The target is a site-specific integrase from Paenibacillus, possibly just one domain of it.

Target sequence: MNYIQGFEAYLRSKDRSENTVSCYIRDVLQFIAWYRGKTEYGLDKWIELDGVEYKKVLQSTNQAILTINRKIASINVFSQWMHQQGYIKEEIHIEAVRNKVVRQYRVVRSRSFCR

Starting antibody Fv, numbered sequentially along each chain: VH: EVQLQQSGPELVKPGASVKMSCKASGYTFTSNRMHWVKQKPGQGLEWIGYIGTRRGKTKYNEKFKGKATLTSDKSSSTAYMELSSLTSEDSAVYYCARDDTFEYWGQGTLVTVSA VL: DIVMTQSPATLSVTPGDRVSLSCRASQSILLLLHWYRQKSHESPRLLIKYADELDSGIPSRFSGSGSGSDFTLSINSVEPEDVGVYYCQNSNFDTFTFGSGTKLEIK

Co-folded model of the target and the binder:
Amino acid sequence: MNYIQGFEAYLRSKDRSENTVSCYIRDVLQFIAWYRGKTEYGLDKWIELDGVEYKKVLQSTNQAILTINRKIASINVFSQWMHQQGYIKEEIHIEAVRNKVVRQYRVVRSRSFCR
Amino acid sequence: EVQLQQSGPELVKPGASVKMSCKASGYTFTSNRMHWVKQKPGQGLEWIGYIGTRRGKTKYNEKFKGKATLTSDKSSSTAYMELSSLTSEDSAVYYCARDDTFEYWGQGTLVTVSA
Amino acid sequence: DIVMTQSPATLSVTPGDRVSLSCRASQSILLLLHWYRQKSHESPRLLIKYADELDSGIPSRFSGSGSGSDFTLSINSVEPEDVGVYYCQNSNFDTFTFGSGTKLEIK
């Protein structure tokens, strides 16, 4: 809960809309729940492998690639903030899921971002 | 298909202990916490605690500290709960449920404490 | 200790009615609120997670709203199979407390 409150304040300091803040917070809360349940560690122990594992978890769902990539982006922003605060020693970056075949048409589906 | 199969009903005497099981199948046992829930006849749900199945870390509802002991066995994909010093207040159905969203539940184990 | 307060305790309705079930947390739990339905002689079933996300296979007549400490489960047109007890649950990582339940009955 402590990290979430700080991250929320950070997002609001960036003039993000309420929908955008809620979207980031929802994605990060789901990651934290997974991380704590899976690893049984605190987020101060978060390492690159944990990001790789969570990406695999997301890919095992029936979610659209655009939704998965939005969640990955939220976690990357959270990792960057965690690093800036000194909570983790290195920034964790999760590579987005590639979609070579339908890249040109995914814009239509993204209009429902976090709504 | 994810399944949580719980052990059968128990009829026990006051002062005794009982140990029940929750066998998981259809997913990687070490990827999710296992929660335990109590429900007395005709009453609501009470959270007992969880066990992380990778490292065995536990968290208990304060009400159940000293009453319930949670363990698990990775090799059999089975979580266990032991209830000690049984009284009539412990007569209930006990459920296991997977992960912090409780998306999968066992069928319940009926414990009846009778002199 | 986070107390989850549900109201009403019992709700008697006619099929087709729109109903709302209230859940209040004694302190903020952000979006960490889930809803379950328990039919007679069954295990509970997850309906809504994170305040407003329907679980897979749950009919669209169910919806959730709220954040912080005040939450609502809505059924926009009650059907006979919706009879049961509805529980909300705090899921704030360290505590997982349930509300006392709302019993939904058909008149």
């Amino acid at each position: 809960m402590n990290y979430i409150q700080g991250f929320e304040a950070y997002l609001r300091s960036k003039d993000r809309s309420e929908n955008t803040v809620s979207c980031y917070i929802r994605d990060v809360l789901q990651f934290i729940a997974w991380y704590r349940g899976k690893t049984e560690y605190g987020l101060d122990k978060w390492i690159e492998l944990d990001g790789v594992e969570y990406k695999k978890v997301l890919q095992s769902t029936n979610q659209a690639i655009l939704t998965i990539n939005r969640k990955i982006a939220s976690i990357n922003v959270f990792s960057q903030w965690m690093h800036q605060q000194g909570y983790i020693k290195e920034e964790i970056h999760i590579e987005a899921v590639r979609n070579k075949v339908v890249r040109q048409y995914r814009v239509v589906r993204s209009r429902s971002f976090c709504r | 298909e994810v399944q949580l199969q719980q052990s059968g009903p128990e009829l026990v005497k006051p002062g005794a202990s009982v140990k029940m099981s929750c066998k998981a199948s259809g997913y990687t046992f070490t990827s999710n916490r296992m929660h335990w829930v109590k429900q007395k006849p005709g009453q609501g749900l009470e959270w007992i605690g969880y066990i992380g199945t990778r490292r065995g870390k536990t968290k208990y509802n304060e009400k159940f500290k000293g009453k319930a002991t949670l363990t698990s066995d990775k090799s059999s994909s089975t979580a266990y709960m032991e209830l000690s010093s049984l009284t009539s207040e412990d007569s209930a159905v006990y459920y296991c449920a997977r992960d912090d969203t409780f998306e999968y539940w066992g069928q319940g184990t009926l414990v009846t404490v009778s002199a | 200790d986070i107390v989850m307060t549900q109201s009403p305790a019992t709700l008697s309705v006619t099929p087709g009615d729109r109903v709302s079930l209230s859940c209040r947390a004694s302190q903020s739990i952000l979006l960490l609120l889930h809803w379950y339905r328990q039919k007679s002689h069954e295990s509970p079933r997850l309906l809504i997670k994170y305040a407003d996300e329907l679980d897979s296979g749950i009919p669209s007549r169910f919806s959730g709203s709220g954040s912080g400490s005040d939450f609502t489960l809505s059924i926009n047109s009650v059907e006979p199979e919706d009879v049961g007890v509805y529980y909300c649950q705090n899921s704030n990582f360290d505590t997982f407390t349930f509300g006392s339940g709302t019993k939904l009955e058909i008149k």

All structures and binding effects here come from computation, not from measurement.

Q: In the first round, how does light-chain F93M, in CDR-L3, affect the predicted bound state?

A: It is destabilised. F93 packs against target L29, I32, A33 and R36, whereas methionine makes no lasting contact. Heavy-chain K57 also loses a hydrogen bond to the target's E40 backbone. A flexible side chain may be a poor substitute for a rigid ring here.

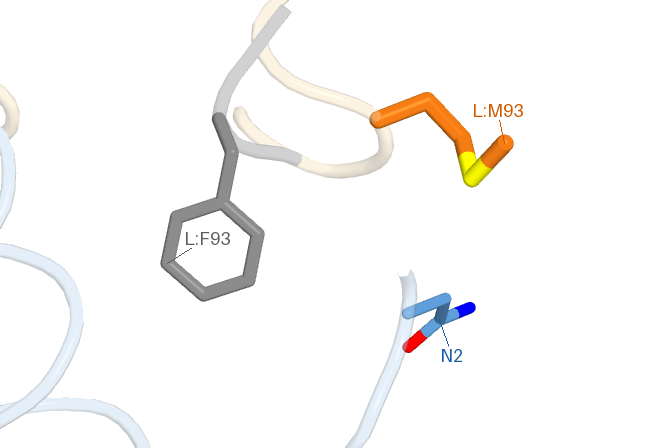
Light-chain F93M near target N2, with the old binder laid onto the new pose, the old side chain gray, the new one orange and the target blue. Each close-up shows one of several predicted models, with close polar atoms joined by dashes; some don't hold up in repeat predictions, and the text doesn't count them.

Q: Is heavy-chain S31K, in CDR-H1, predicted to enhance affinity, reduce it or be neutral?

A: Strongly affinity-reducing. Serine only grazes target K38, and with lysine the complex cannot be modelled reliably. A long, positive side chain beside the target's own lysine is a plausible cause.

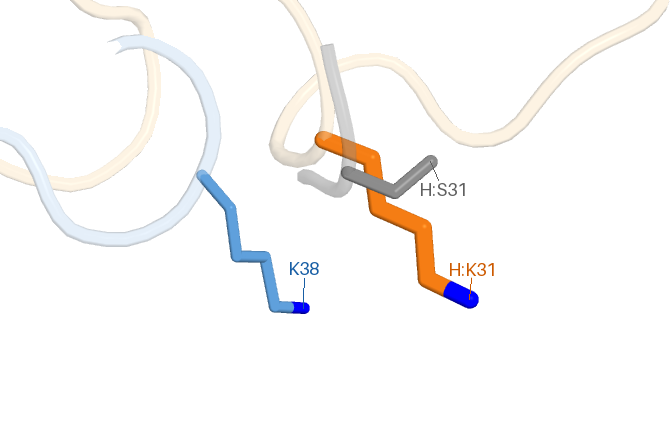
Heavy-chain S31K with target K38.

Q: How is heavy-chain K57T, in CDR-H2, expected to fare against the parent sequence?

A: It fares far better and joins the parent sequence. Both residues hydrogen-bond to target E40 through their backbone. Lysine's side chain also bonds to the E40 backbone, while threonine bonds to the glutamate side chain and packs against it. A short hydroxyl-bearing residue seems to fit this target loop better than a long one of opposite charge to E40.

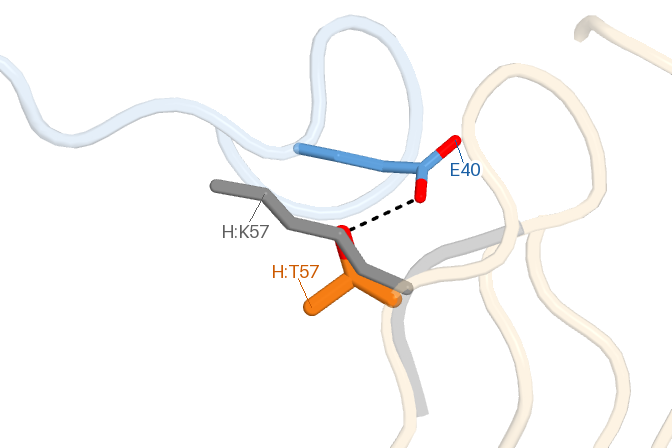
Heavy-chain K57T with target E40.

Q: What does light-chain Y50I, in CDR-L2, do to the modelled bound state?

A: It destabilises it greatly. Y50 makes a backbone hydrogen bond to target R26 and rests against target Q30, but isoleucine only packs on R26. Light-chain E53 also loses its salt bridge to R26 and its hydrogen bond to Q30. The branched side chain may sit poorly against this helix.

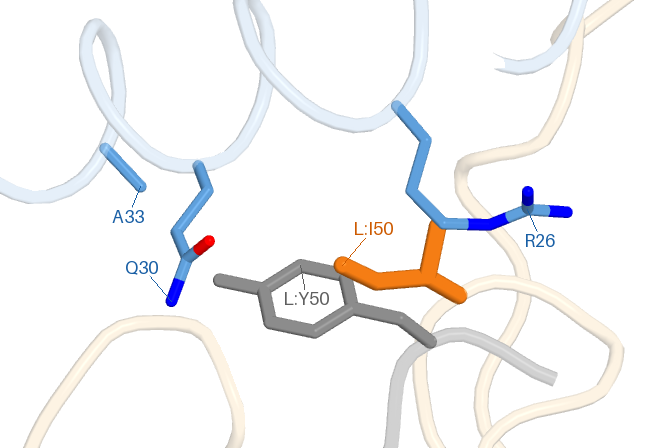
Light-chain Y50I with target R26, Q30 and A33.

Q: How would you classify the predicted effect of light-chain Y50F on affinity?

A: Neutral, so tyrosine stays. Phenylalanine preserves the backbone bond to target R26 and the packing on Q30, suggesting that the ring matters and the hydroxyl is dispensable. Heavy-chain R33 and R54 gain hydrogen bonds to the backbone of target R36 and T39, respectively, without a net benefit.

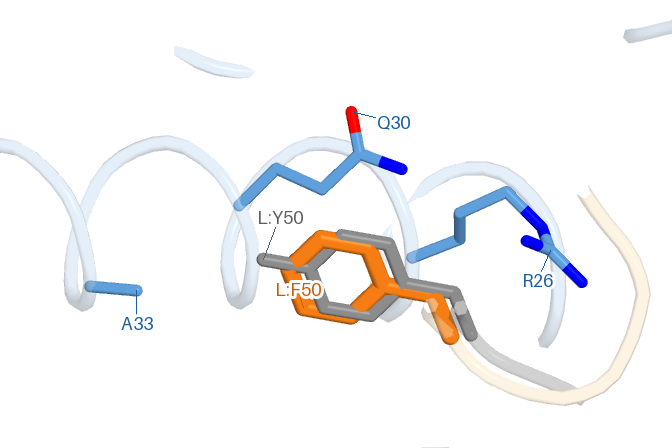
Light-chain Y50F with target R26, Q30 and A33.

Q: How does light-chain D52S, in CDR-L2, compare with the parent sequence in predicted binding?

A: About equally, and it is not kept. The aspartate's salt bridge to target R26 gives way to a glancing contact. Light-chain E53 loses its bridge too, and light-chain Y50 trades its backbone bond to R26 for packing. These salt bridges apparently contribute less than one might expect, perhaps because water competes for exposed charges.

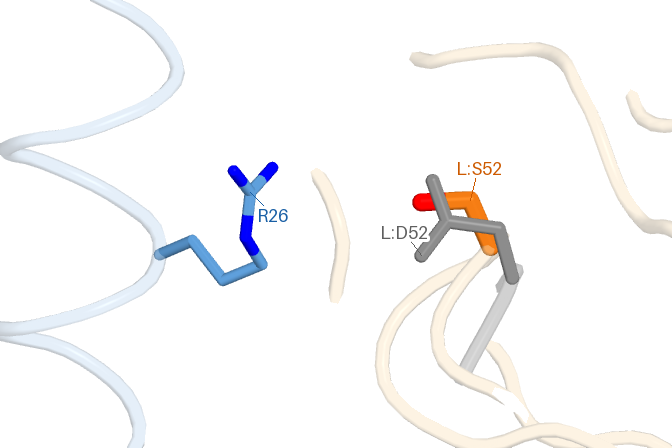
Light-chain D52S with target R26.

Q: How would you characterise the impact of heavy-chain G52T, in CDR-H2, on the computed bound state?

A: It is severely destabilised. Glycine only brushes target E40, yet threonine leaves no trustworthy pose. There may be no room for its side chain, or the loop may need a backbone shape that favours glycine.

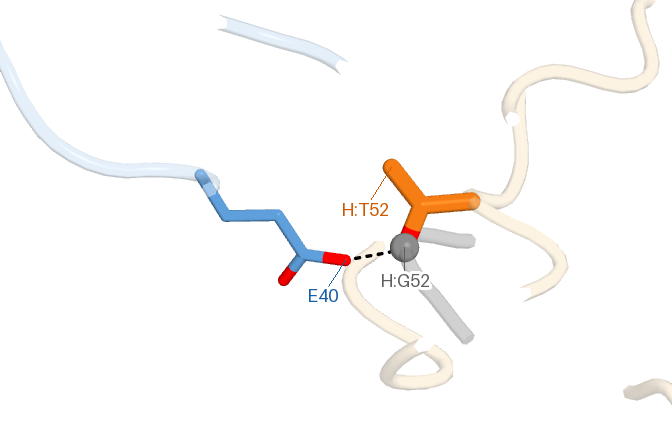
Heavy-chain G52T with target E40.

Q: Is heavy-chain G56A, in the same loop, expected to raise affinity, lower it or be neutral?

A: Neutral, and glycine remains. Both residues make the same backbone hydrogen bond to target E40. That bond needs no particular side chain, and the added methyl group seems to be tolerated.

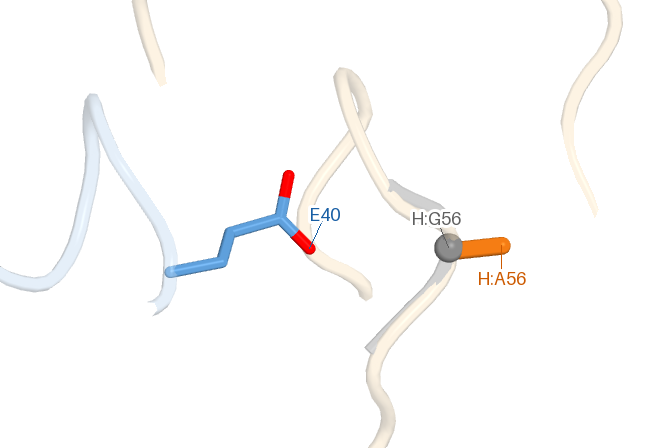
Heavy-chain G56A with target E40.

Q: How does heavy-chain G52N fare in the predictions?

A: Far worse than the parent sequence. Glycine's marginal contact with target E40 again gives way to an uncertain pose. Asparagine can often adopt backbone shapes typical of glycine, so this hints that space is the constraint.

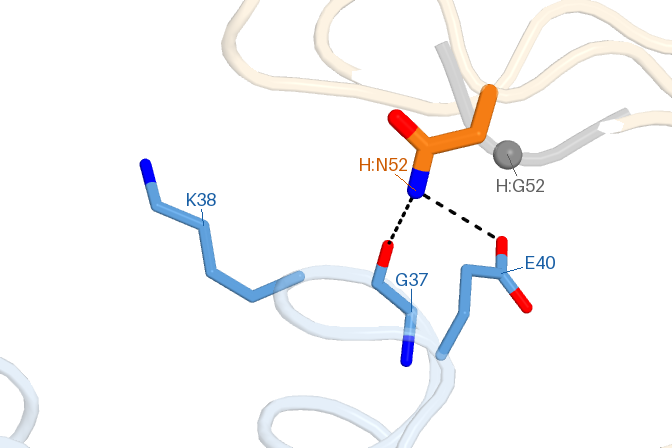
Heavy-chain G52N with target G37, K38 and E40.

Q: What effect does heavy-chain S31N have on the modelled bound state?

A: It stabilises it, and the mutation is carried forward alongside K57T. In the current parent sequence, serine hydrogen-bonds to target K38, while asparagine packs against it. Heavy-chain R54 gains a hydrogen bond to the K38 backbone, though it also brings its positive charge close to that lysine. Asparagine may help by offering more surface than serine without the charge that S31K introduced.

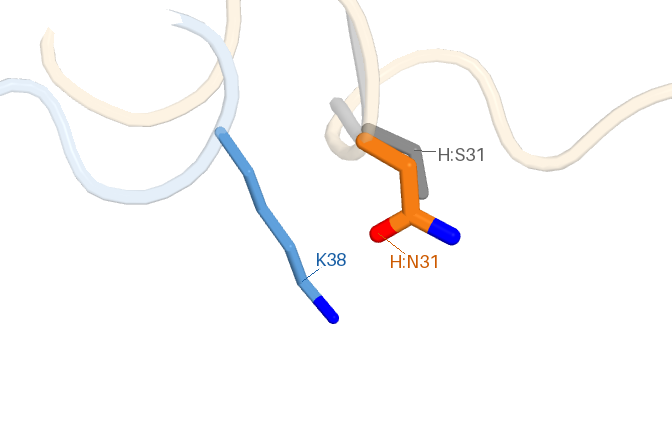
Heavy-chain S31N with target K38.

Q: Classify light-chain F93Y by its predicted effect on affinity.

A: Neutral, so phenylalanine stays. F93 now packs on target L29 and I32, whereas tyrosine merely skims target N2. A new salt bridge from light-chain D94 to target R36 may compensate. Set beside methionine, this suggests a preference for a ring, although the contacts do not show why.

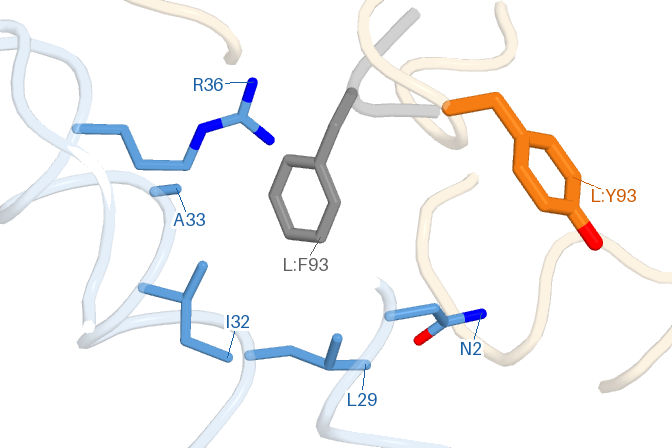
Light-chain F93Y with target N2, L29, I32, A33 and R36.

Q: How is heavy-chain G52H predicted to fare against the parent sequence?

A: Far worse. Where glycine lies lightly against target E40, histidine yields no dependable complex. Threonine, asparagine and histidine differ in shape but share this outcome, which points to a position with little room for a side chain.

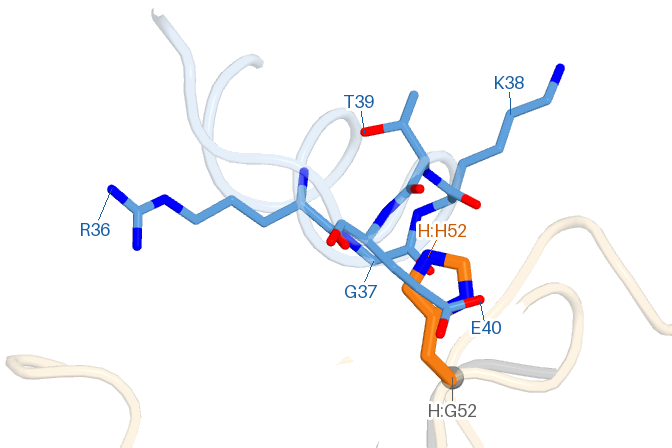
Heavy-chain G52H, laid onto the earlier design's pose, with target R36, G37, K38, T39 and E40.

Q: How does heavy-chain R54Q, in CDR-H2, affect the computed bound state?

A: It is essentially unaltered, and arginine stays. Glutamine removes the like-charge pairing with target K38 but loses the hydrogen bond to its backbone. Position 54's own backbone bond to target E40 survives. In the light chain, D94 gains a salt bridge to target R36 while F93 lets go of target L29 and I32. Gains and losses may cancel.

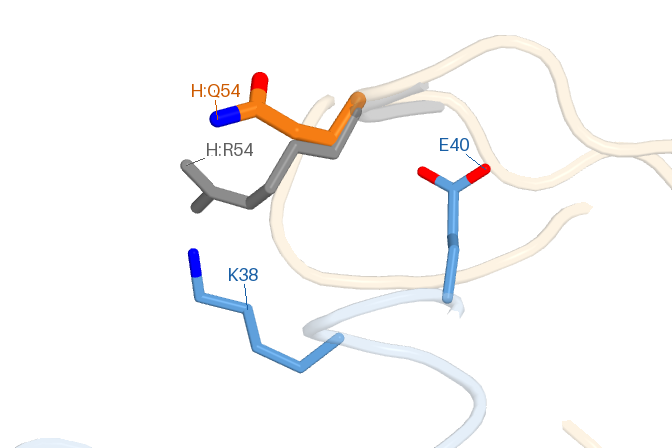
Heavy-chain R54Q with target K38 and E40.

Q: Is light-chain Y50E predicted to be affinity-enhancing, affinity-reducing or neutral?

A: Affinity-reducing. Glutamate keeps tyrosine's backbone bond to target R26 and packing on Q30, and adds a salt bridge to R26 and a hydrogen bond to Q30. Light-chain L31 gains packing on target L29, while light-chain F93 loses L29 and I32. The contacts alone do not explain the decline, but the variants at position 50 together suggest that an aromatic ring is worth more than extra polar bonds.

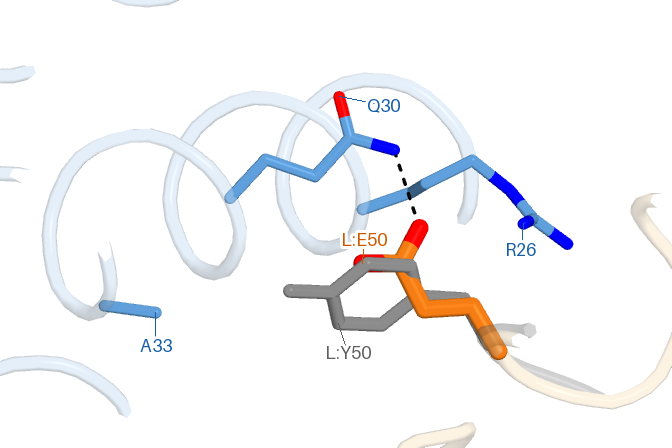
Light-chain Y50E with target R26, Q30 and A33.

Q: How does heavy-chain R54E compare with the parent sequence in modelled binding?

A: It fares about equally and is not adopted. Glutamate gives up arginine's contacts with target K38 and forms no salt bridge in their place, though heavy-chain N31 gains a hydrogen bond to that lysine. Positive, neutral and negative residues all keep the backbone bond to target E40, which probably matters more than charge here.

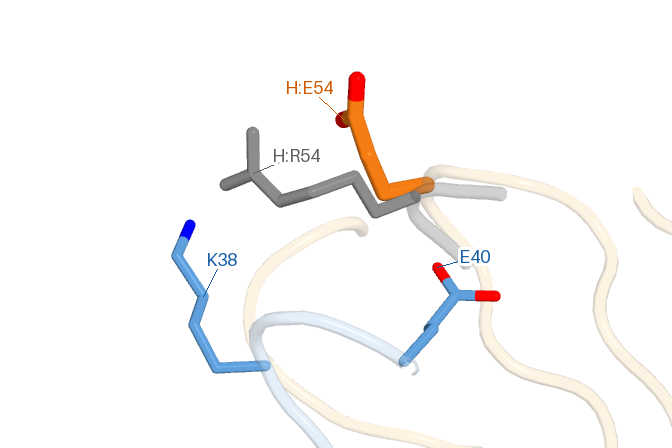
Heavy-chain R54E with target K38 and E40.

Q: What is the predicted impact of heavy-chain R33Q, in CDR-H1, on the bound state?

A: It is destabilised. Arginine and glutamine both pack on target G37, so the contacts leave the loss unexplained. Arginine's length or charge may play a part.

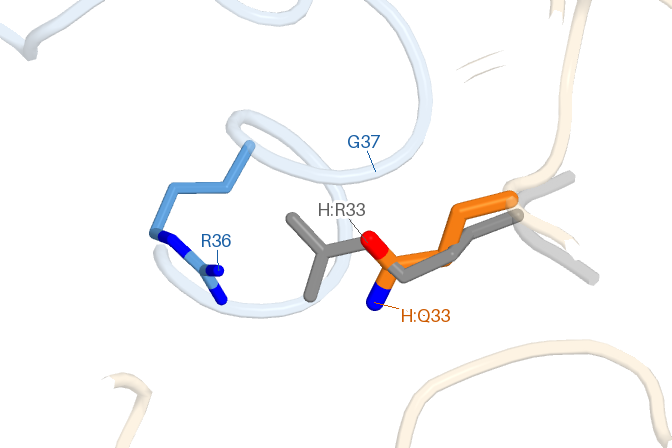
Heavy-chain R33Q with target R36 and G37.

Q: How would you classify the expected effect of heavy-chain T30M, in CDR-H1, on affinity?

A: Neutral, and threonine remains. Both residues only just reach target K38. At this edge of the interface, a longer hydrophobic side chain seems to find nothing more to hold.

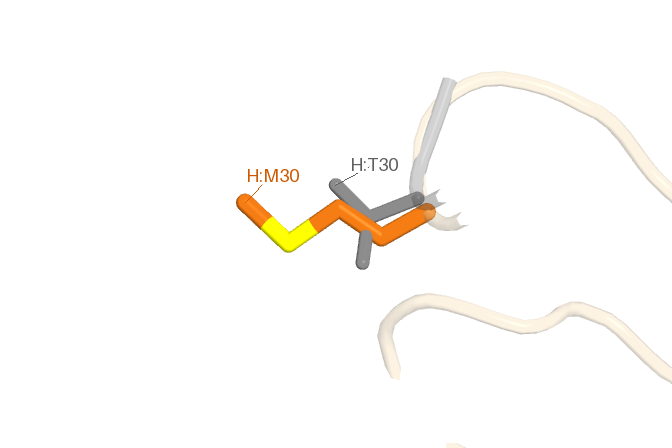
Heavy-chain T30M, with no target residue close enough to be drawn.

The best design carries heavy-chain K57T and S31N and is predicted to bind far better than the starting antibody, with a confidently modelled interface.

Its sequence is: VH: EVQLQQSGPELVKPGASVKMSCKASGYTFTNNRMHWVKQKPGQGLEWIGYIGTRRGTTKYNEKFKGKATLTSDKSSSTAYMELSSLTSEDSAVYYCARDDTFEYWGQGTLVTVSA VL: DIVMTQSPATLSVTPGDRVSLSCRASQSILLLLHWYRQKSHESPRLLIKYADELDSGIPSRFSGSGSGSDFTLSINSVEPEDVGVYYCQNSNFDTFTFGSGTKLEIK

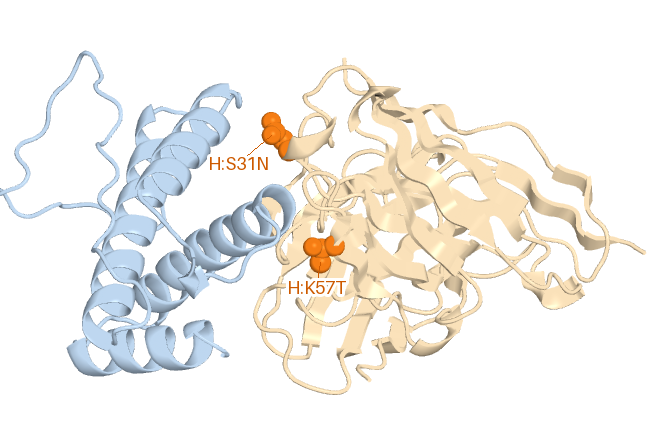
The whole final complex, with the target pale blue, the binder pale orange and the side chains that differ from the start as orange spheres.

On the heavy chain, the predictions favour a close fit around target G37 to Y41. Positions 54 to 57 hydrogen-bond to target E40 through their backbone, R55 packs on E40 and Y41, and threonine at 57 adds a side-chain bond and packing. The preferred residues nearby are glycine at 52, asparagine at 31 against target K38, and arginine at 33 against target G37. Positions 30, 54 and 56 tolerate the substitutions tried.

On the light chain, the predictions favour aromatic rings at 50, beside target R26 and Q30, and at 93, where phenylalanine meets target L29 and I32. Leucines 30 to 32, never varied, cover target I4, R26 and L29. Light-chain D52 and E53 pair with target R26, though D52 appears replaceable.

The changes to avoid, by these predictions, are added bulk at heavy-chain 52, lysine at heavy-chain 31, glutamine at heavy-chain 33, and the loss of either light-chain ring, even in exchange for a salt bridge.